# A nanobody against a helical face of FliT

A histidine stood out on one helical face of the flagellar protein FliT from Paraburkholderia, its ring able both to form hydrogen bonds and to pack against nonpolar side chains. A nanobody directed at this face was mutated in successive trials. All structures and effects on binding described here were inferred by computation, not observed.

Target sequence: MNKPDLLRRVLDLTLQMEHAAQMDDWQSAARLTRERNPLLMSLGRPKSPEALAAIERIRNVTVAVNQRAETACSELSAEYRAAMSKTSGVAAYQRGAGF

Starting nanobody: EVQLLESGGGEVQPGGSLRLSCAASGFTFEDSVMSWYRQAPGKQREWVSVIFMTGNTSYAESVKGRFTISRDNAKNTLYLQMSSLRAEDTAVYYCAKIRPSDYVLGALGELYWGQGTLVTVKP

The two are predicted to dock like this:
């Protein structure tokens, strides 16, 4: 899988997480997070303005999903929060890639 | 300019089937999350189904098992196969291009809409 296809897949998975959160389907959001985060961590530093914009979109959506998880019933969102905590999310990716 | 043109609506008896199509132009169709919405007379527009770039799908509870969303990226066309239709499915159906959200979960304010196609399920 080349890097542009990988970034597109990570973005698509992030949008699926957003949709699942919107539907209060935290089991699906957790499953999607477990699939997305290893792919996110395998991305290198963005090499174009378009790639940087996509990464910022991924970050912003992830923050919004996390905020919704915090205000949702803790029992319903617990699996999602555990999945996001275990993989350290977008912040860990940005720290490791150096931007 | 984004253009979305729905077709395939019509009148059908309860239990019948229809296939809706949406011809898309003005954007890279295969890189877009696509959705169907509907609006019944006197009601708010409601989400029906979504299909993601990877082909994953999701459905509103009221249509699960009866409707199937699909896409043909070579033809820039979105489909909705409807079966086991009920009177409650009577609505104008809209094809929508979902803008990737930077800041707002699932917001309707940044969707592109078609003109809609009317589906009438006779009593």
């Amino acid at each position: 899988m080349n890097k542009p296809d990988l970034l597109r897949r990570v973005l698509d998975l992030t949008l699926q997480m957003e949709h699942a959160a919107q539907m209060d389907d935290w089991q699906s959001a957790a499953r999607l997070t477990r699939e997305r985060n290893p792919l996110l961590m395998s991305l290198g530093r963005p090499k174009s303005p378009e790639a940087l914009a996509a990464i910022e979109r991924i970050r912003n959506v992830t923050v919004a999903v996390n905020q919704r998880a915090e205000t949702a019933c803790s029992e319903l969102s617990a699996e999602y929060r555990a999945a996001m905590s275990k993989t350290s999310g977008v912040a860990a990716y940005q720290r490791g890639a150096g931007f | 300019e984004v253009q979305l043109l729905e077709s395939g609506g019509g009148e059908v008896q309860p239990g019948g089937s229809l296939r809706l199509s949406c011809a898309a132009s003005g954007f890279t169709f295969e890189d877009s999350v696509m959705s169907w919405y509907r609006q019944a007379p006197g009601k708010q527009r409601e989400w029906v189904s979504v299909i993601f770039m990877t082909g994953n799908t999701s459905y509103a509870e009221s249509v699960k098992g009866r409707f199937t969303i699909s896409r043909d990226n070579a033809k820039n066309t979105l489909y909705l196969q409807m079966s086991s239709l009920r009177a409650e499915d009577t609505a104008v159906y809209y094809c929508a291009k979902i803008r990737p959200s930077d800041y707002v979960l699932g917001a309707l304010g940044e969707l592109y809409w078609g003109q809609g196609t009317l589906v009438t399920v006779k009593p």

Numbering runs sequentially along each chain, not by an antibody scheme. Initially, the nanobody surrounded that histidine, target H19, with framework W47 and CDR2 residues V50, F52 and S58. Binder M53 and T54 engaged target D12, binder N56 hydrogen-bonded to target Q16, and D31 in CDR1 paired with target R8. In CDR3, L105 rested against target E18, A64 and R68.

Each trial mutated the best nanobody so far, called the parent, and was judged against it.

## Trial 1: S58T and G106A

Changing S to T at position 58 and G to A at position 106 was predicted to diminish binding greatly. Binder S58 had hydrogen-bonded to target H19, and the G106 backbone to target Q22. Either added methyl group may have crowded its surroundings, but the variant could not be placed reliably.

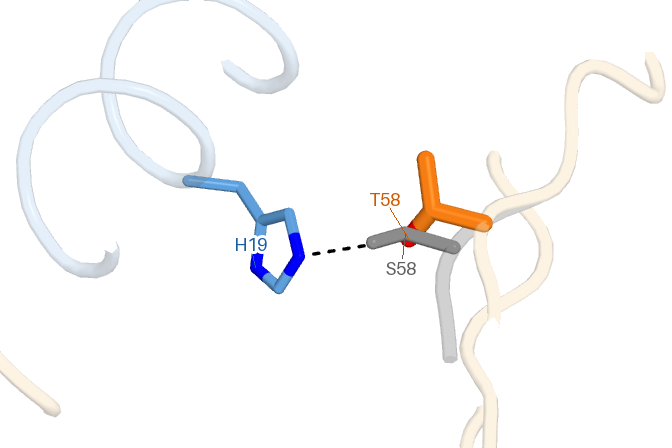
Binder S58T beside target H19, with the old side chain gray, the new one orange and the target blue. Only one of the repeated predictions is pictured each time, with dashes for its possible hydrogen bonds; a bond that most other predictions lack is treated as absent in the text.

## Trial 2: S58P and L105I

Predicted binding was far weaker with S to P at position 58 and L to I at position 105. No dependable complex emerged. Proline lacks the hydroxyl that serine offered target H19, while isoleucine branches nearer the backbone and may have fitted poorly against target E18, A64 and R68.

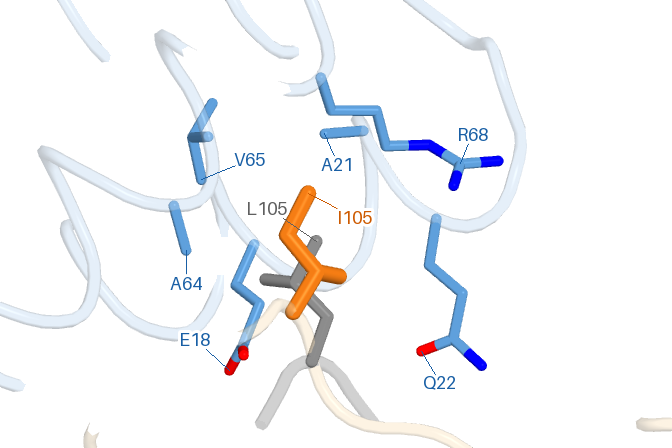
Binder L105I among target E18, Q22, A64 and R68.

## Trial 3: T54D, S101D and Y103W

Together, T to D at position 54, S to D at position 101 and Y to W at position 103 were computed to be highly unfavorable. The two CDR3 residues had only grazed FliT, whereas binder T54 had hydrogen-bonded to target D12. Repulsion between aspartates there was plausible, although the new geometry remained uncertain.

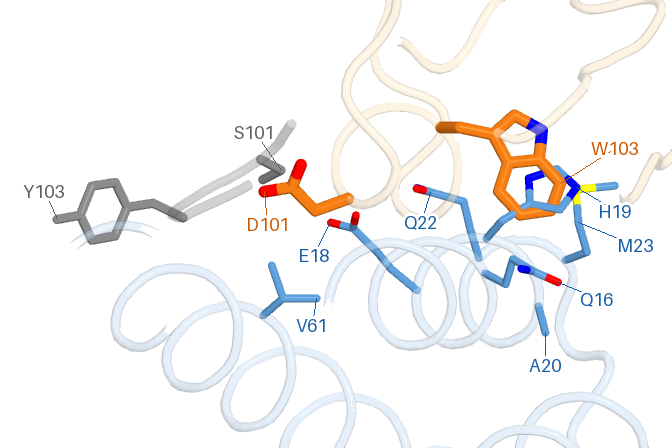
Binder Y103W and S101D overlaid on the parent's pose, with target E18, H19, Q22 and V61.

## Trial 4: V50N and F52Y

Mutating V to N at position 50 and F to Y at position 52 was predicted to be severely damaging. Both original residues had leaned on target H19, with binder F52 also covering target L15 and Q16. Added polarity may have spoiled this nonpolar cover, but no trustworthy arrangement was found.

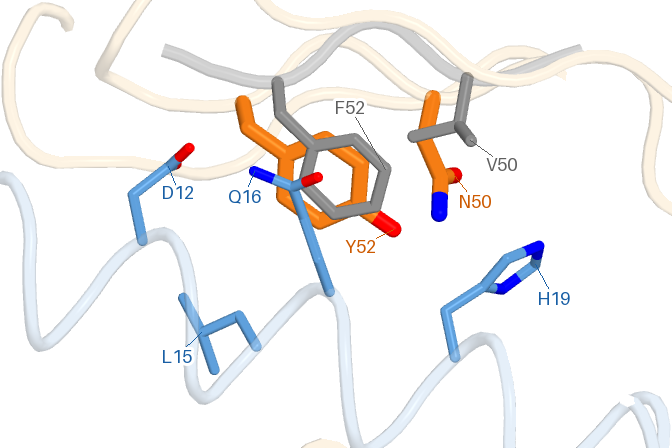
Binder F52Y and V50N facing target D12, L15, Q16 and H19.

## Trial 5: S58N, P100D and D102S

The combination of S to N at position 58, P to D at position 100 and D to S at position 102 was predicted to boost binding. Binder N58, with its polar amide, preserved the hydrogen bond and packing with target H19. Binder D100 only brushed target R57, as proline had, and S102 gave up the aspartate's faint contacts. Elsewhere, binder V33 gained target L15, while binder L105 lost target A64 and R68. These contacts singled out no cause, and all three mutations entered the parent.

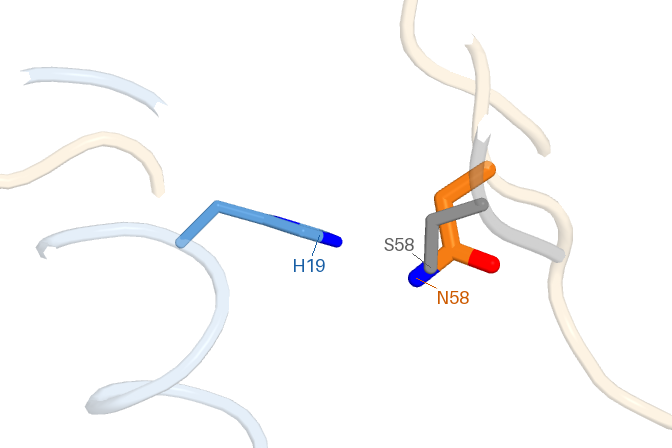
Binder S58N next to target H19.

## Trial 6: E30R and D100P

With E to R at position 30 and D to P at position 100, predicted binding fell steeply. Binder R30 kept the backbone hydrogen bond to target R8 but brought two positive charges together, a likely penalty. The nanobody shifted, and its restored proline formed a backbone hydrogen bond to target R57, which aspartate had only brushed.

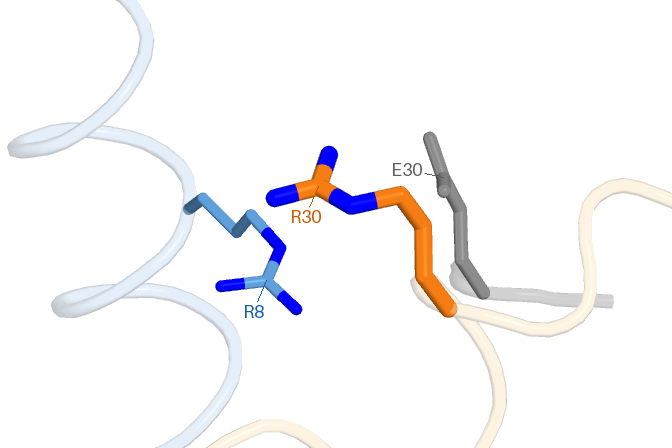
Binder E30R alongside target R8.

## Trial 7: F52L, D100S and Y103R

Replacing F with L at position 52, D with S at position 100 and Y with R at position 103 was predicted to diminish binding sharply. Aromatic packing may have been missed: binder F52 had covered target L15, Q16 and H19, and binder Y103 had rested on target N60. The variant's placement was too uncertain to tell.

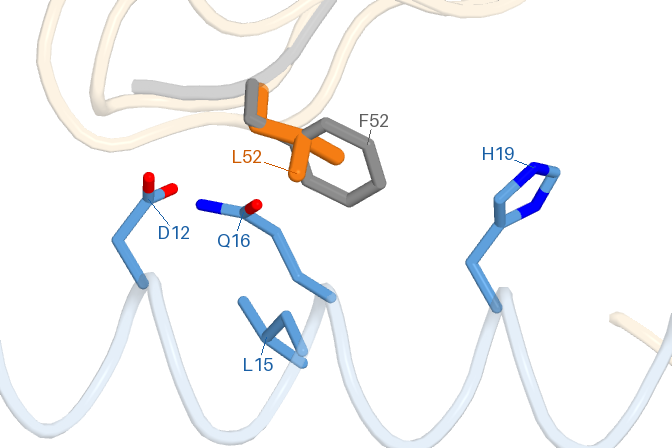
Binder F52L overlaid on the parent's pose, near target D12, L15, Q16 and H19.

## Trial 8: V104L and L111Y

Predicted binding was stronger with V to L at position 104 and L to Y at position 111, and both were carried forward. Valine had grazed target E18 and Q22, whereas leucine grazed only E18. Binder position 111 made no lasting contact before or after. Binder L105, however, gained packing against target Q22 and R68, suggesting an indirect effect on the shape of CDR3.

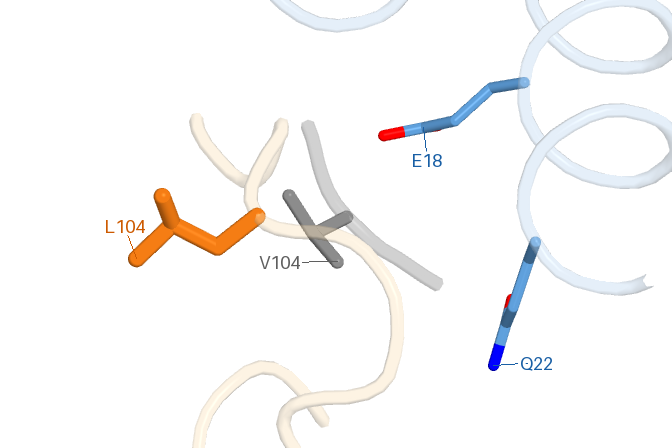
Binder V104L near target E18 and Q22.

## Trial 9: R99N and Y103D

Changing R to N at position 99 and Y to D at position 103 was computed to be strongly unfavorable. Binder R99 had lightly touched target R57, and binder Y103 had by now spread over target N60, V61 and A64. Neither replacement maintained contact, and a short, charged aspartate probably suited that largely nonpolar patch poorly.

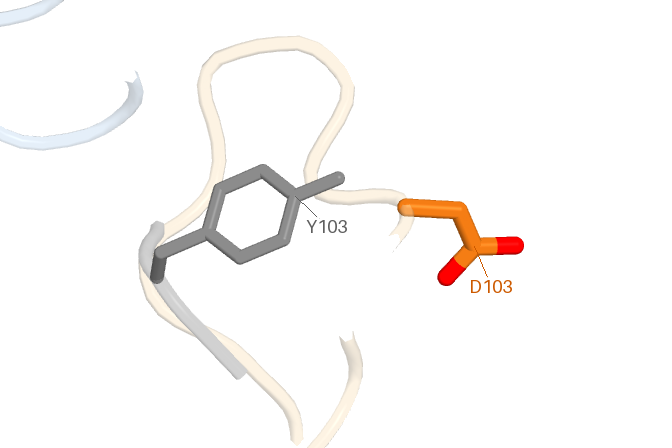
Binder Y103D with the parent overlaid on the new pose, and no target residue near enough to draw.

## Trial 10: D31F, F52M and G106L

A large loss of predicted binding followed D to F at position 31, F to M at position 52 and G to L at position 106. The mutations removed the charge paired with target R8, took a ring away from target H19 and added bulk near target Q22. Any could have mattered, and the complex was left poorly defined.

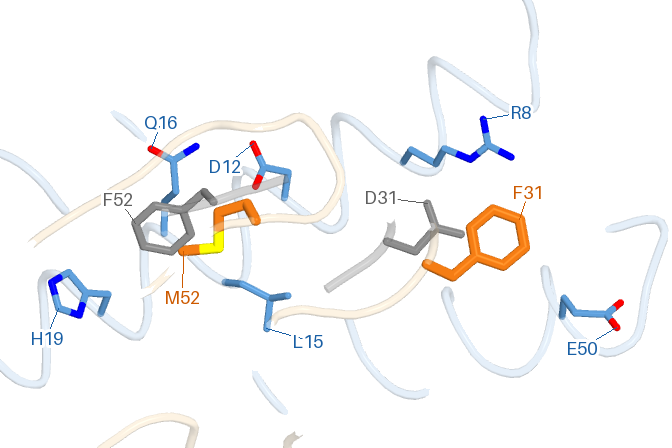
Binder F52M and D31F with target R8, D12, L15, Q16 and H19.

## Trial 11: D31L and D100E

Mutating D to L at position 31 and D to E at position 100 was predicted to be very damaging. Binder L31 offered target R8 packing in place of a salt bridge. The parent's D100 had by then engaged target R57 through a salt bridge and a backbone hydrogen bond, yet the longer glutamate scarcely touched it, suggesting that geometry mattered alongside charge. Binder E30 also lost its hydrogen bond to target R8, and binder L105 its packing against target E18 and Q22.

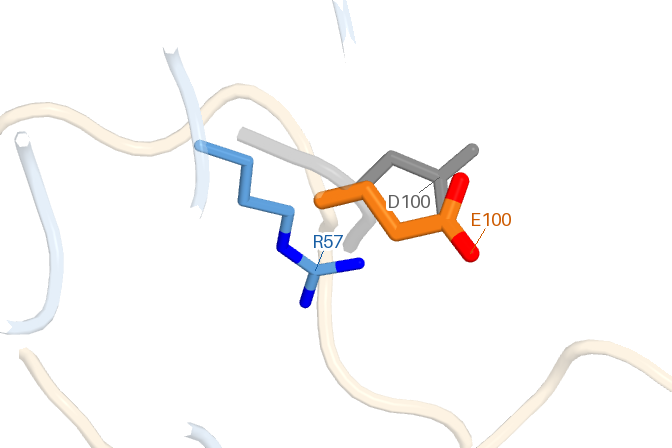
Binder D100E beside target R57.

## Trial 12: F52S and N56H

Predicted binding was much weaker with F to S at position 52 and N to H at position 56. No reliable placement emerged. Serine was presumably too small to cover target L15 and H19, and histidine may not have reproduced the asparagine's hydrogen bond to target Q16.

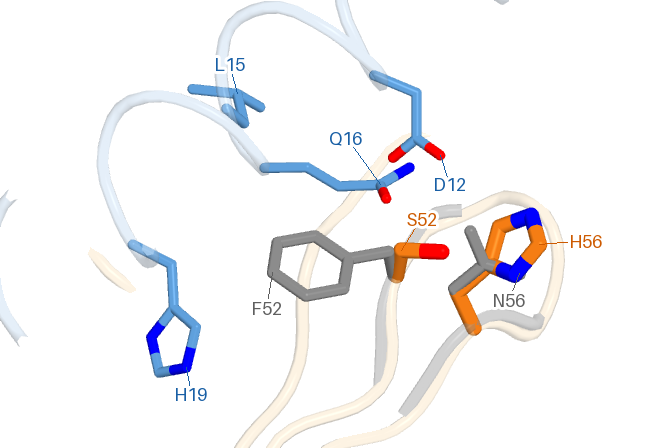
Binder F52S and N56H overlaid on the parent's pose, facing target D12, L15, Q16 and H19.

## Trial 13: T54S and Y103L

Pairing T to S at position 54 with Y to L at position 103 was predicted to be advantageous, and both joined the parent. Binder S54 retained a hydroxyl and the hydrogen bonding to target D12, though not threonine's packing. Binder L103 stayed on target V61 and A64 while trading target N60 for E18. An aliphatic side chain plausibly suited that patch, but neither mutation was tested alone.

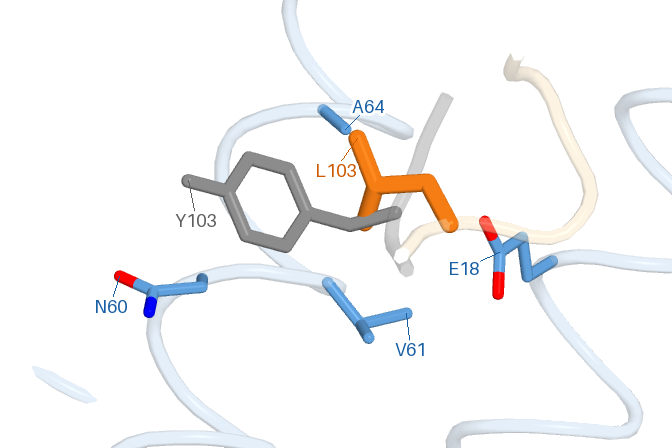
Binder Y103L among target E18, N60, V61 and A64.

## Trial 14: F52L and L105F

Exchanging F for L at position 52 and L for F at position 105 was computed to be very unfavorable. Binder L105 had nestled among target E18, Q22, A64 and R68, where a rigid ring may not have fitted, while target H19 again lost an aromatic partner. How this variant would sit remained unclear.

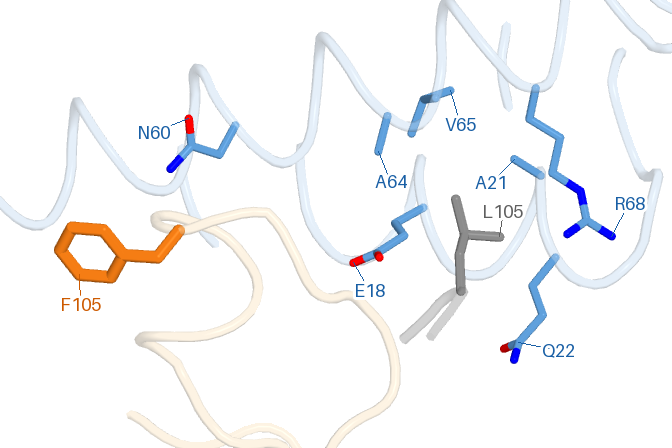
Binder L105F overlaid on the parent's pose, among target E18, Q22, A64 and R68.

## Trial 15: S54L and L103D

Changing S to L at position 54 and L to D at position 103 was predicted to diminish binding. Binder L54 lay against target R9 and D12, keeping the backbone hydrogen bond to D12 but losing the hydroxyl's. Binder D103 abandoned the leucine's contacts. The nanobody shifted, gaining contacts with target L15, E18 and R57, apparently too little to offset binder N56 losing its hydrogen bond to target Q16 and binder N58 parting from target H19.

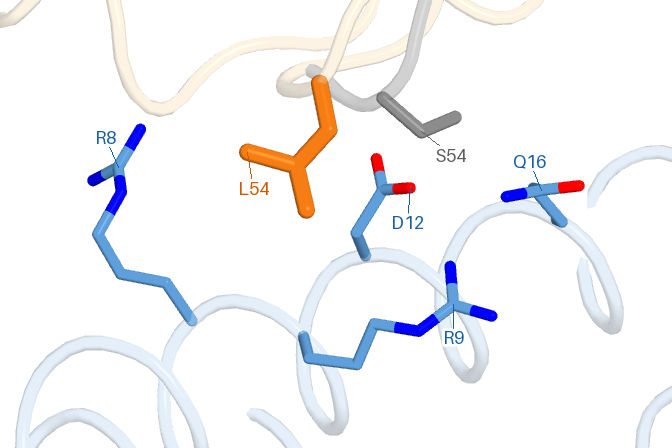
Binder S54L with target R8, R9, D12 and Q16.

## Trial 16: M53R, S54M and L103H

Predicted binding dropped sharply with M to R at position 53, S to M at position 54 and L to H at position 103. Binder M53 had packed against target R8, L11 and D12, so arginine risked repulsion from R8. The hydroxyl facing target D12 and the leucine on target V61 and A64 also disappeared, but no dependable structure distinguished these explanations.

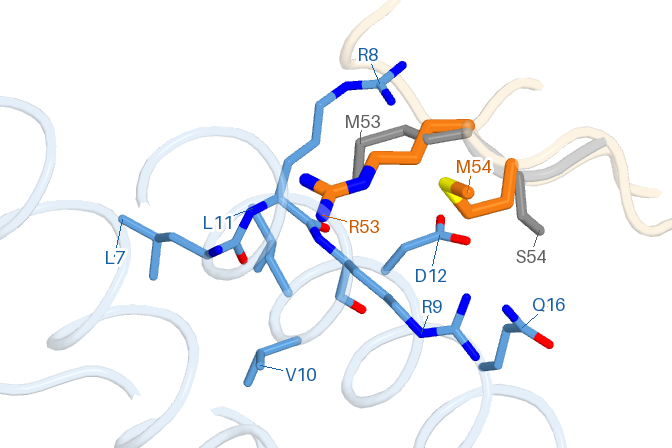
Binder M53R and S54M overlaid on the parent's pose, near target R8, R9, L11 and D12.

## The final design

The best design came from trial 13, with predicted binding far stronger than at the start. It carried S54, N58, D100, S102, L103, L104 and Y111, and its interface was modelled with confidence.

Final nanobody: EVQLLESGGGEVQPGGSLRLSCAASGFTFEDSVMSWYRQAPGKQREWVSVIFMSGNTNYAESVKGRFTISRDNAKNTLYLQMSSLRAEDTAVYYCAKIRDSSLLLGALGEYYWGQGTLVTVKP

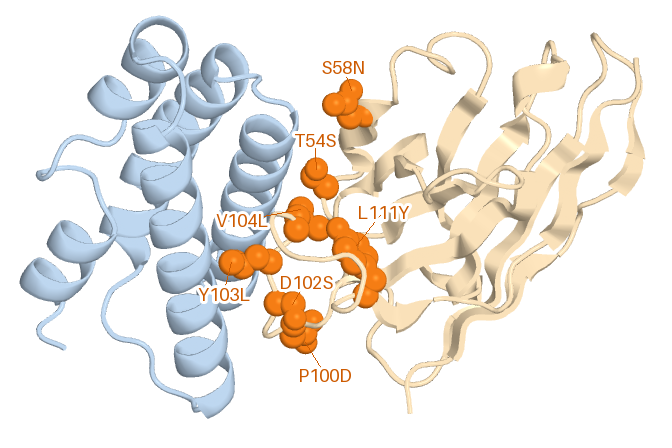
The final complex, with FliT pale blue, the nanobody pale orange and side chains differing from the start as orange spheres.

## What FliT asked of a binder

The predictions favored a nonpolar cover over target L15 and H19, built from binder V33, W47, V50 and F52 and edged by hydrogen bonds from N56 and N58 to target Q16 and H19. They favored aspartates at binder positions 31 and 100, opposite target R8 and R57, and M53 followed by a small hydroxyl-bearing residue at position 54, opposite target D12. Leucines at binder positions 103 to 105 covered the surface around target E18, V61 and A64, with backbone hydrogen bonds to target E18 and Q22.

Because mutations always came in groups, individual preferences remained inferences. The predictions argued against replacing binder F52, placing like charges beside target R8 or D12, putting a charge at binder position 103, reshaping binder L105 or enlarging binder G106.